# An antibody Fv against Palleronia succinate dehydrogenase

The starting design is an antibody Fv set against a largely helical sequence from Palleronia succinate dehydrogenase, possibly a single domain. All structures and outcomes here are computed, not measured.

Target: MIRAALILSLVAGCVPMSGEELTRSAARSVVTRSIATRYPDLPIEPVLDCVIDNATQSELIGLASDSVTGPTASTSATIAAIASRPATLACLTQSQAFALPT

Starting design: VH: QVQLQESGAELMKPGASVKLSCKTSGYTFTDYFMEWLKQRPGHGLEWVGEIFPESGETKYNEKFKGRATFTADTSSNMAYMQLSSLTTEDSAIYYCARSLGFLFPRFDYWGQGTSVTVSS VL: DIVMTQSPSSLSVSAGEKVTLSCKSSQSLLSSRYSKYGLAWYQQKPGQAPKLLIYGASTRESGVPDRFTGSGSGTDFTLTISSVQAEDLAVYYCQNSNLLTVTFGAGTKLELK

Predicted starting complex, target first:
Amino acid sequence: MIRAALILSLVAGCVPMSGEELTRSAARSVVTRSIATRYPDLPIEPVLDCVIDNATQSELIGLASDSVTGPTASTSATIAAIASRPATLACLTQSQAFALPT
Amino acid sequence: QVQLQESGAELMKPGASVKLSCKTSGYTFTDYFMEWLKQRPGHGLEWVGEIFPESGETKYNEKFKGRATFTADTSSNMAYMQLSSLTTEDSAIYYCARSLGFLFPRFDYWGQGTSVTVSS
Amino acid sequence: DIVMTQSPSSLSVSAGEKVTLSCKSSQSLLSSRYSKYGLAWYQQKPGQAPKLLIYGASTRESGVPDRFTGSGSGTDFTLTISSVQAEDLAVYYCQNSNLLTVTFGAGTKLELK
């Protein structure tokens, strides 16, 4: 009982991130770098959140791979494809990043 | 050396459909959006829309939705635009162009243009 | 719907003169600080396809001469040619892009006296 409970507790405490969380984190890194390099005046976090939240799983995997191998022209094109989607545009227009000052 | 080579001039009747082609070379076709643009004298340039060749994903200007169709053949590096239900207002030069920039596109390489004449 | 208004519609100048072309958008989806990223200028010589000159409102495309300068933000943008050359005979188009659409102005025709 005590040994089994201790083993389960240690295993649970040593399971940090899922493969999906790691993929999403790596994809965020590559998108952040791409935006910051090209549009230094843009507020990165709202754009980043909208892009990542509206990416397909396949696109997130591709972006995560680019964080390991280095960004390419394909990286920029994939971000542009996601950013052009109606759901992404709705996300961006609802964020304060694209609101006019009052 | 990037090249976009468009198909030859088309003479069409009202109500017909036309399919224009854009052959690309000198770059990785699947890494860039392909854009289509229309130019009539006195009306300047109009954006017709775009295709991402890798996924086949398309976006159309509202003015052309339902009449314009984009396709891409990644094995031959060819992009196509089909325009249906032609009228004399469709008489124009049509360009294919490569898109550069990912949030705010700009068109760095253009085809020579294809003249389409629609006459009754 | 965003309308891009270019002025003047045509302009006739002597070689060596400075010219300023105006491009105004009917509205901006972005704050004036970011609107510059969506603005580009193209040159179209007779019988040719358009050629990208300026993007991001003020960044020259590779190979574009220093005499071409772009500026502006918000809804008001300009293209300045500091000393017009004979080869600059063309129509100049501005383009606004946002994440929804791409729109062009009607163009400014530059003629040399």

Numbering runs sequentially along each chain. Heavy Phe102, in CDR-H3, lies between the target's Ser34–Tyr39 and Ser76–Ala80 stretches, while the backbone of heavy Leu103 and Phe104 hydrogen-bonds to target Tyr39. CDR-H1 and CDR-H2 cover the alanine-rich helix from Ala73 to Ala81. CDR-L1 meets the target loop around Asp41, and CDR-L3 rests on Leu89 and Leu92.

## 1. Heavy Leu100

With glutamate in place of heavy Leu100, predicted affinity is higher. The leucine, in CDR-H3, has no lasting contact with the target, whereas glutamate forms a salt bridge with target Arg38. Pairing that positive charge probably explains the gain, and this design becomes the running best.

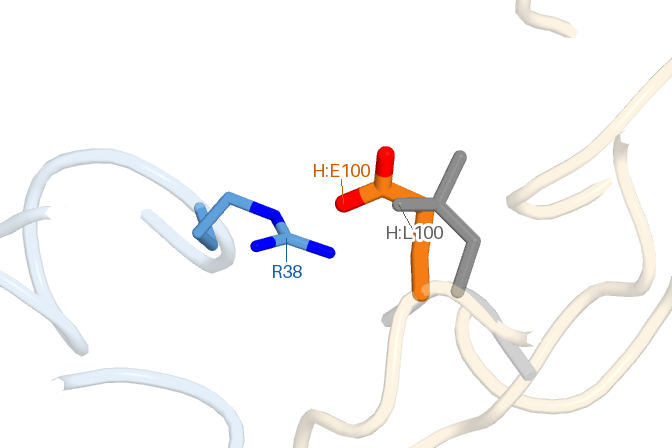
Glutamate in place of heavy Leu100 beside target Arg38, with the old side chain gray, the new one orange and the target blue. Dashes in these pictures mark polar contacts in a single prediction; the text counts only contacts that most of the models share.

## 2. Light Tyr37

Isoleucine in place of light Tyr37 makes predicted affinity far lower. The CDR-L1 tyrosine lies against target Tyr39 and Asp41 and hydrogen-bonds to the Asp41 backbone. Isoleucine has neither ring nor hydroxyl, a plausible cause, though the variant cannot be placed reliably enough to tell. Tyrosine stays.

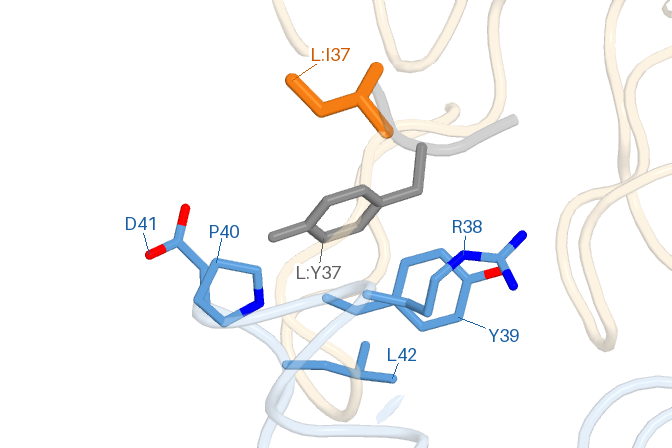
Isoleucine in place of light Tyr37, overlaid on the earlier pose near target Tyr39 and Asp41.

## 3. Heavy Phe102

Isoleucine in place of heavy Phe102 also gives far lower predicted affinity. The phenylalanine touches target Ser34, Ile35, Arg38, Tyr39, Ser76 and Ile79. No dependable pose emerges without it, suggesting that a smaller, branched hydrophobe cannot span this site. The substitution is dropped.

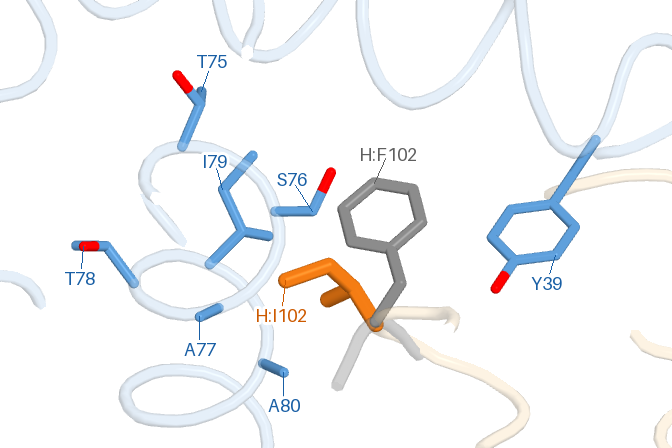
Isoleucine in place of heavy Phe102, overlaid on the earlier pose near target Tyr39, Ser76 and Ile79.

## 4. Heavy Phe102 and light Tyr37

With isoleucine in place of both heavy Phe102 and light Tyr37, predicted affinity is again far lower. Both rings that meet target Tyr39 from these positions are gone, and the pose is uncertain. Neither substitution rescues the other, and the running best stands.

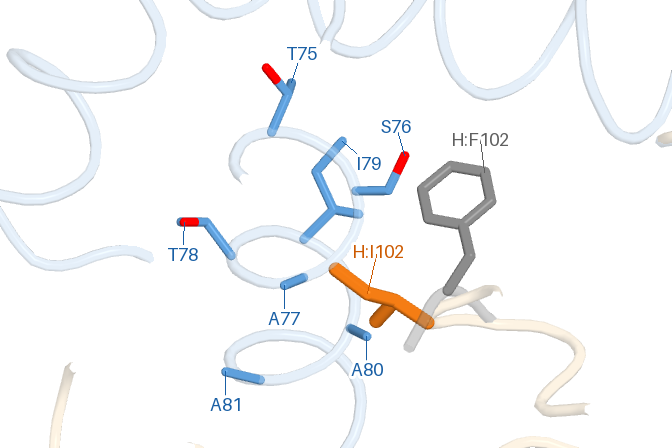
Isoleucine in place of heavy Phe102, overlaid on the earlier pose beside target Ser76 to Ala80.

## 5. Light Tyr34 and Leu100

Glycine in place of light Tyr34, with glutamine in place of light Leu100, yields higher predicted affinity. Glycine gives up most of the tyrosine's contact with target Asp41, Leu42 and Pro43. In CDR-L3, glutamine keeps the leucine's contact with Leu89 and adds a hydrogen bond to the target's Ser84 backbone. That bond may help, but the two effects cannot be separated. Both substitutions enter the running best.

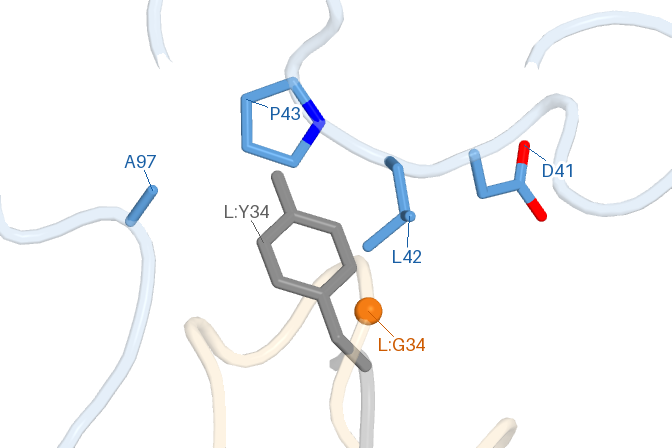
Glycine in place of light Tyr34 near target Asp41, Leu42 and Pro43.

## 6. Heavy Phe102 and light Leu99

Aspartate in place of heavy Phe102 and phenylalanine in place of light Leu99 leave predicted affinity lower. Aspartate forms a salt bridge with target Arg38 and a hydrogen bond with Tyr39, but loses Ser34, Ile35, Ser76 and Ile79. The new light-chain ring adds target Ala83 and Leu92 to an existing Phe98 contact. These gains seem not to repay the lost packing, although either substitution could be responsible. Neither is kept.

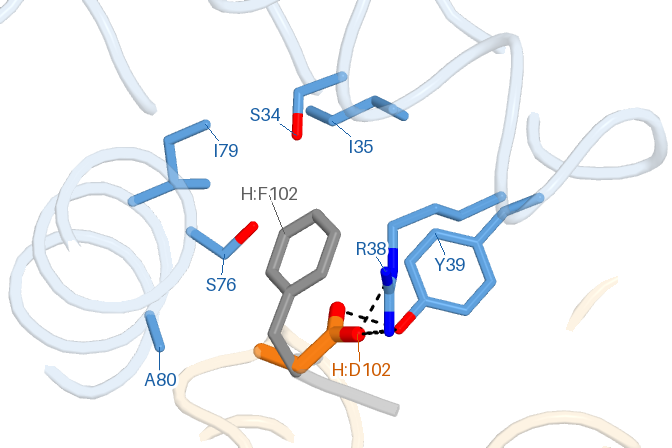
Aspartate in place of heavy Phe102 among target Ile35, Arg38, Tyr39 and Ile79.

## 7. Heavy Asp31

Predicted affinity is lower with serine in place of heavy Asp31. The CDR-H1 aspartate rests on target Ala73, while the shorter serine only grazes Ala73, Ser74 and Ala77. Heavy Phe52 also loses Ala73, so a looser fit on this helix may be the cause. Aspartate remains.

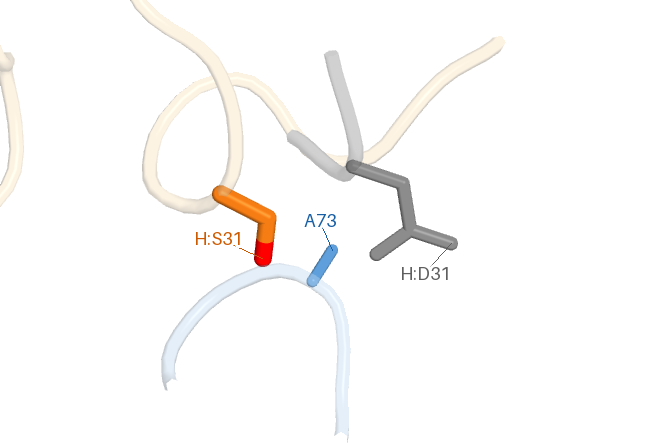
Serine in place of heavy Asp31 beside target Ala73.

## 8. Light Leu30 and Gly34

Histidine in place of light Leu30, together with serine in place of light Gly34, results in lower predicted affinity. Leucine touches both target Leu42 and Phe98, but the more polar histidine retains only Phe98. Serine, like glycine, scarcely reaches the target. The lost hydrophobic contact or a change in CDR-L1 flexibility could be responsible, and the pair is discarded.

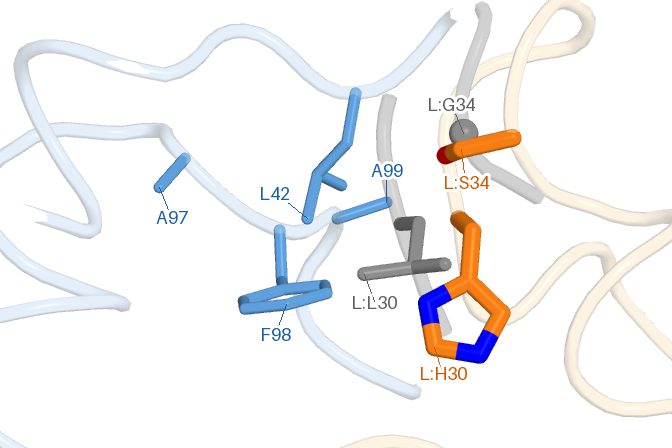
Histidine in place of light Leu30 and serine in place of light Gly34 near target Leu42 and Phe98.

## 9. Heavy Leu103

With isoleucine in place of heavy Leu103, predicted affinity is far lower. The residue keeps its packing and backbone hydrogen bond with target Tyr39, and trades Ile35 for Ala83. Heavy Phe33 and Phe52 also shift along the alanine-rich helix. Branching nearer the backbone may disturb CDR-H3, but the contacts do not explain so large a drop. Leucine is retained.

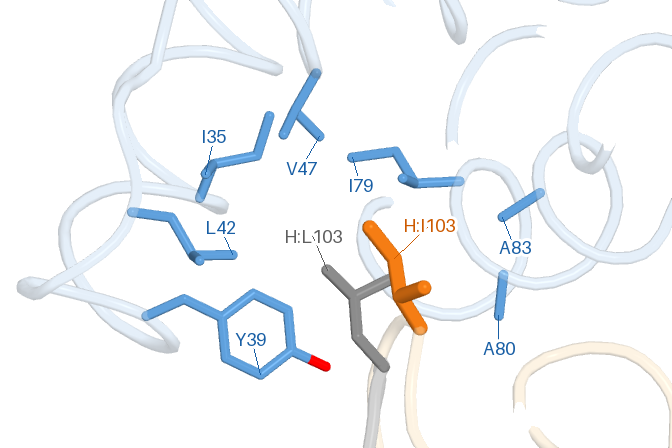
Isoleucine in place of heavy Leu103 among target Ile35, Tyr39 and Ala83.

## 10. Light Leu99

Valine in place of light Leu99 gives lower predicted affinity. This CDR-L3 position still touches target Phe98 and even adds Ala83, so the contacts offer no clear reason. The running best is unchanged.

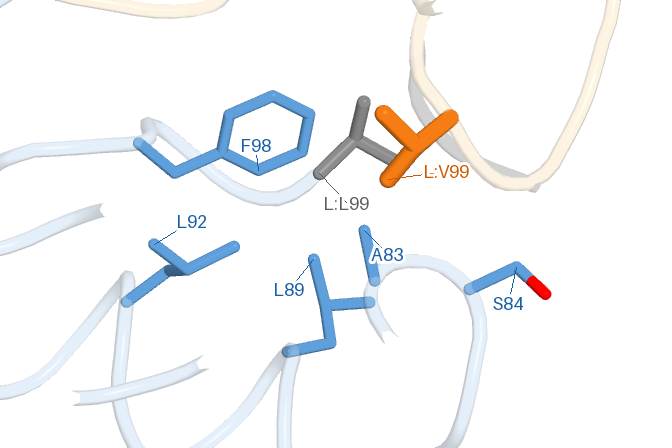
Valine in place of light Leu99 near target Ala83 and Phe98.

## 11. Light Leu29

When methionine stands in place of light Leu29, predicted affinity is lower. Leucine only brushes target Phe98 and Ala99, and methionine does no more with Phe98 and Leu100. Across the interface, heavy Phe52 loses Ala73 and Ser74, so the effect may be indirect. Methionine is not adopted.

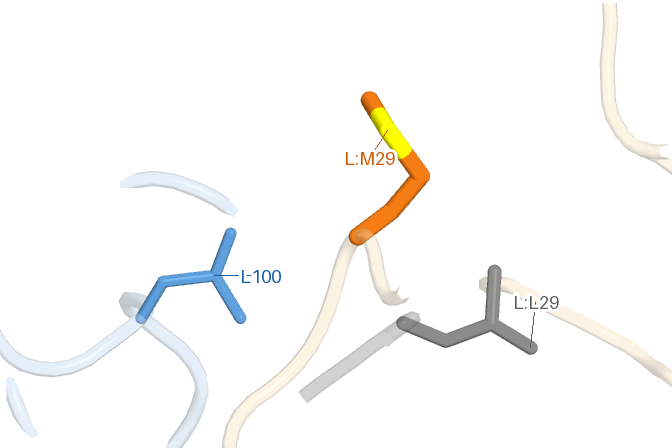
Methionine in place of light Leu29 near target Leu100, with the earlier binder overlaid on the new pose.

## 12. Heavy Phe52 and Glu100

Histidine in place of heavy Phe52 and alanine in place of heavy Glu100 make predicted affinity far lower. In CDR-H2, histidine keeps target Ala77 and gains Ala81, but loses Ala73 and Ser74. Alanine removes the charge near target Arg38, though glutamate is only in marginal contact in the running best. Hydrogen bonds from heavy Phe102 to Tyr39 and from light Gln100 to Ser84 also disappear. The loss cannot be assigned to one substitution, and both are dropped.

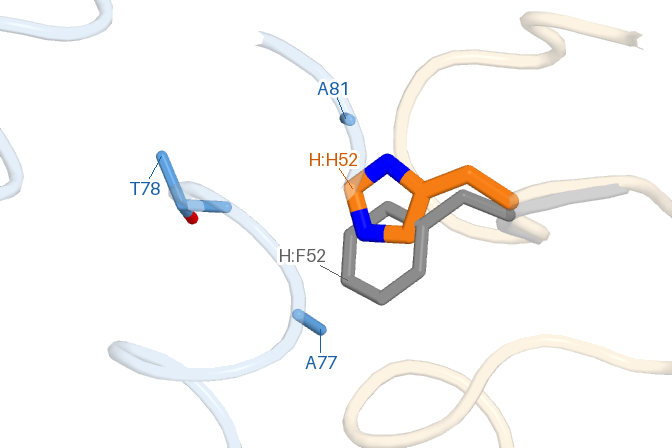
Histidine in place of heavy Phe52 near target Ala77 and Ala81, with the earlier binder overlaid on the new pose.

## 13. Heavy Phe102 and Leu103

Predicted affinity is far lower with methionine in place of heavy Phe102 and serine in place of heavy Leu103. Both original residues lie against target Ile35 and Tyr39, and the variant has no trustworthy pose. Losing a rigid ring and its hydrophobic neighbor probably undermines the center of the interface. The running best stands.

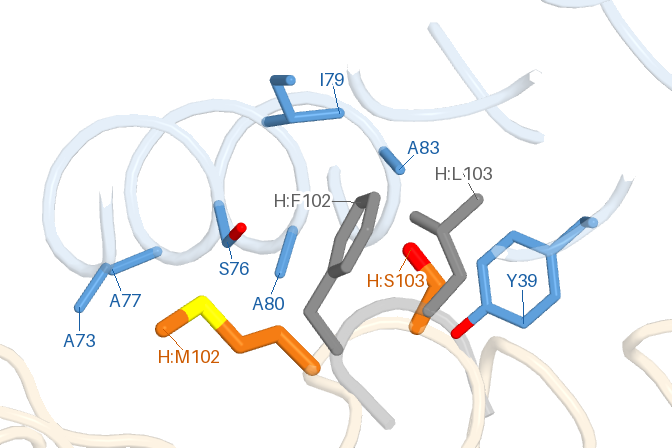
Methionine in place of heavy Phe102 and serine in place of heavy Leu103, overlaid on the earlier pose near target Tyr39, Ile79 and Ala80.

## 14. Heavy Glu57 and light Leu29

With isoleucine in place of heavy Glu57 and proline in place of light Leu29, predicted affinity is higher. The CDR-H2 glutamate hardly reaches target Ala81, whereas isoleucine settles on Ala77, a natural partner for a nonpolar side chain. Proline makes no stable contact but may stiffen CDR-L1. Heavy Glu100 also regains its salt bridge with Arg38. The credit belongs to the pair, which joins the running best.

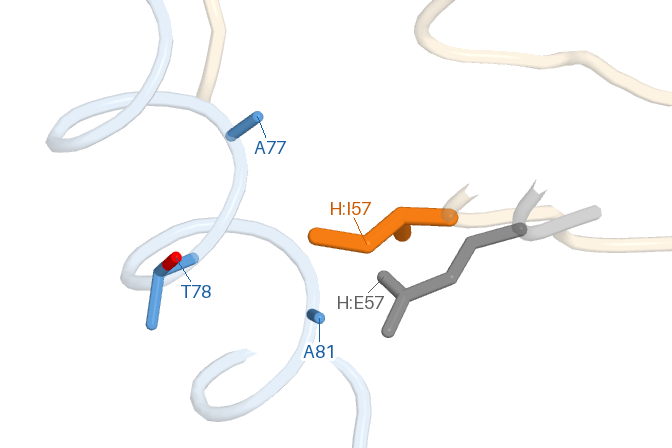
Isoleucine in place of heavy Glu57 beside target Ala77 and Ala81.

## 15. Heavy Asp31 and Glu54

Serine in place of heavy Asp31, combined with histidine in place of heavy Glu54, gives far lower predicted affinity. Position 31 moves from target Ala73 to Ser74, and histidine loses the glutamate's faint touch on Ser74. Heavy Phe33 and Ile57 both lose Ala77, suggesting a poorer fit along the helix. Serine alone is unfavorable in trial 7, but histidine's share is unknown. Neither is kept.

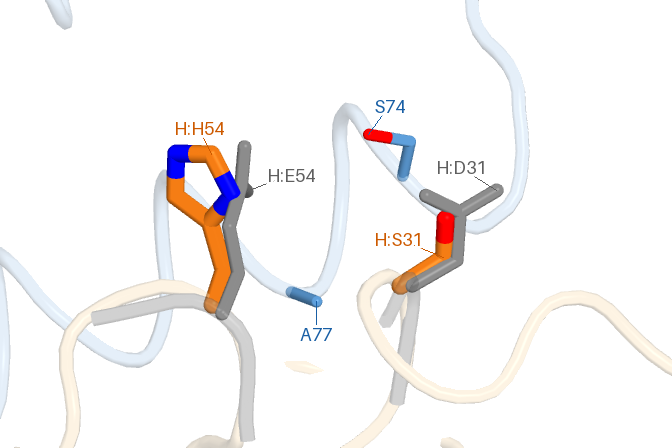
Serine in place of heavy Asp31 and histidine in place of heavy Glu54 near target Ser74 and Ala77, with the earlier binder overlaid on the new pose.

## The resulting design

The overall best comes from trial 14 and carries heavy Ile57 and Glu100 with light Pro29, Gly34 and Gln100. Its predicted affinity is far higher than the starting design's, and its interface is modelled with confidence.

Final design: VH: QVQLQESGAELMKPGASVKLSCKTSGYTFTDYFMEWLKQRPGHGLEWVGEIFPESGITKYNEKFKGRATFTADTSSNMAYMQLSSLTTEDSAIYYCARSEGFLFPRFDYWGQGTSVTVSS VL: DIVMTQSPSSLSVSAGEKVTLSCKSSQSPLSSRGSKYGLAWYQQKPGQAPKLLIYGASTRESGVPDRFTGSGSGTDFTLTISSVQAEDLAVYYCQNSNLQTVTFGAGTKLELK

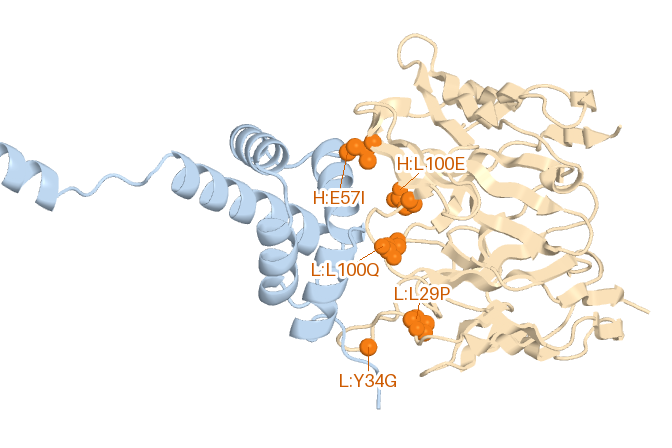
The final complex, with the target pale blue, the binder pale orange and side chains that differ from the start as orange spheres.

## What this target wants

The predictions favor a close-fitting hydrophobic center around target Tyr39: phenylalanine at heavy 102, leucine at heavy 103 and tyrosine at light 37, with the CDR-H3 backbone hydrogen-bonded to that residue. Nearby, an acid at heavy 100 complements target Arg38.

Along the alanine-rich helix, they favor aspartate at heavy 31 and nonpolar side chains at heavy 33, 52 and 57. Leucines at light 30 and 99 cover target Phe98, and glutamine at light 100 reaches the Ser84 backbone. Heavy Ile57 and light Pro29, Gly34 and Gln100 are supported only as members of pairs.

The predictions argue against replacing the central aromatic rings, shortening heavy 31 to serine, or putting isoleucine at heavy 103 or valine at light 99. Similar hydrophobicity is not enough at these packed positions, where shape appears to matter as well.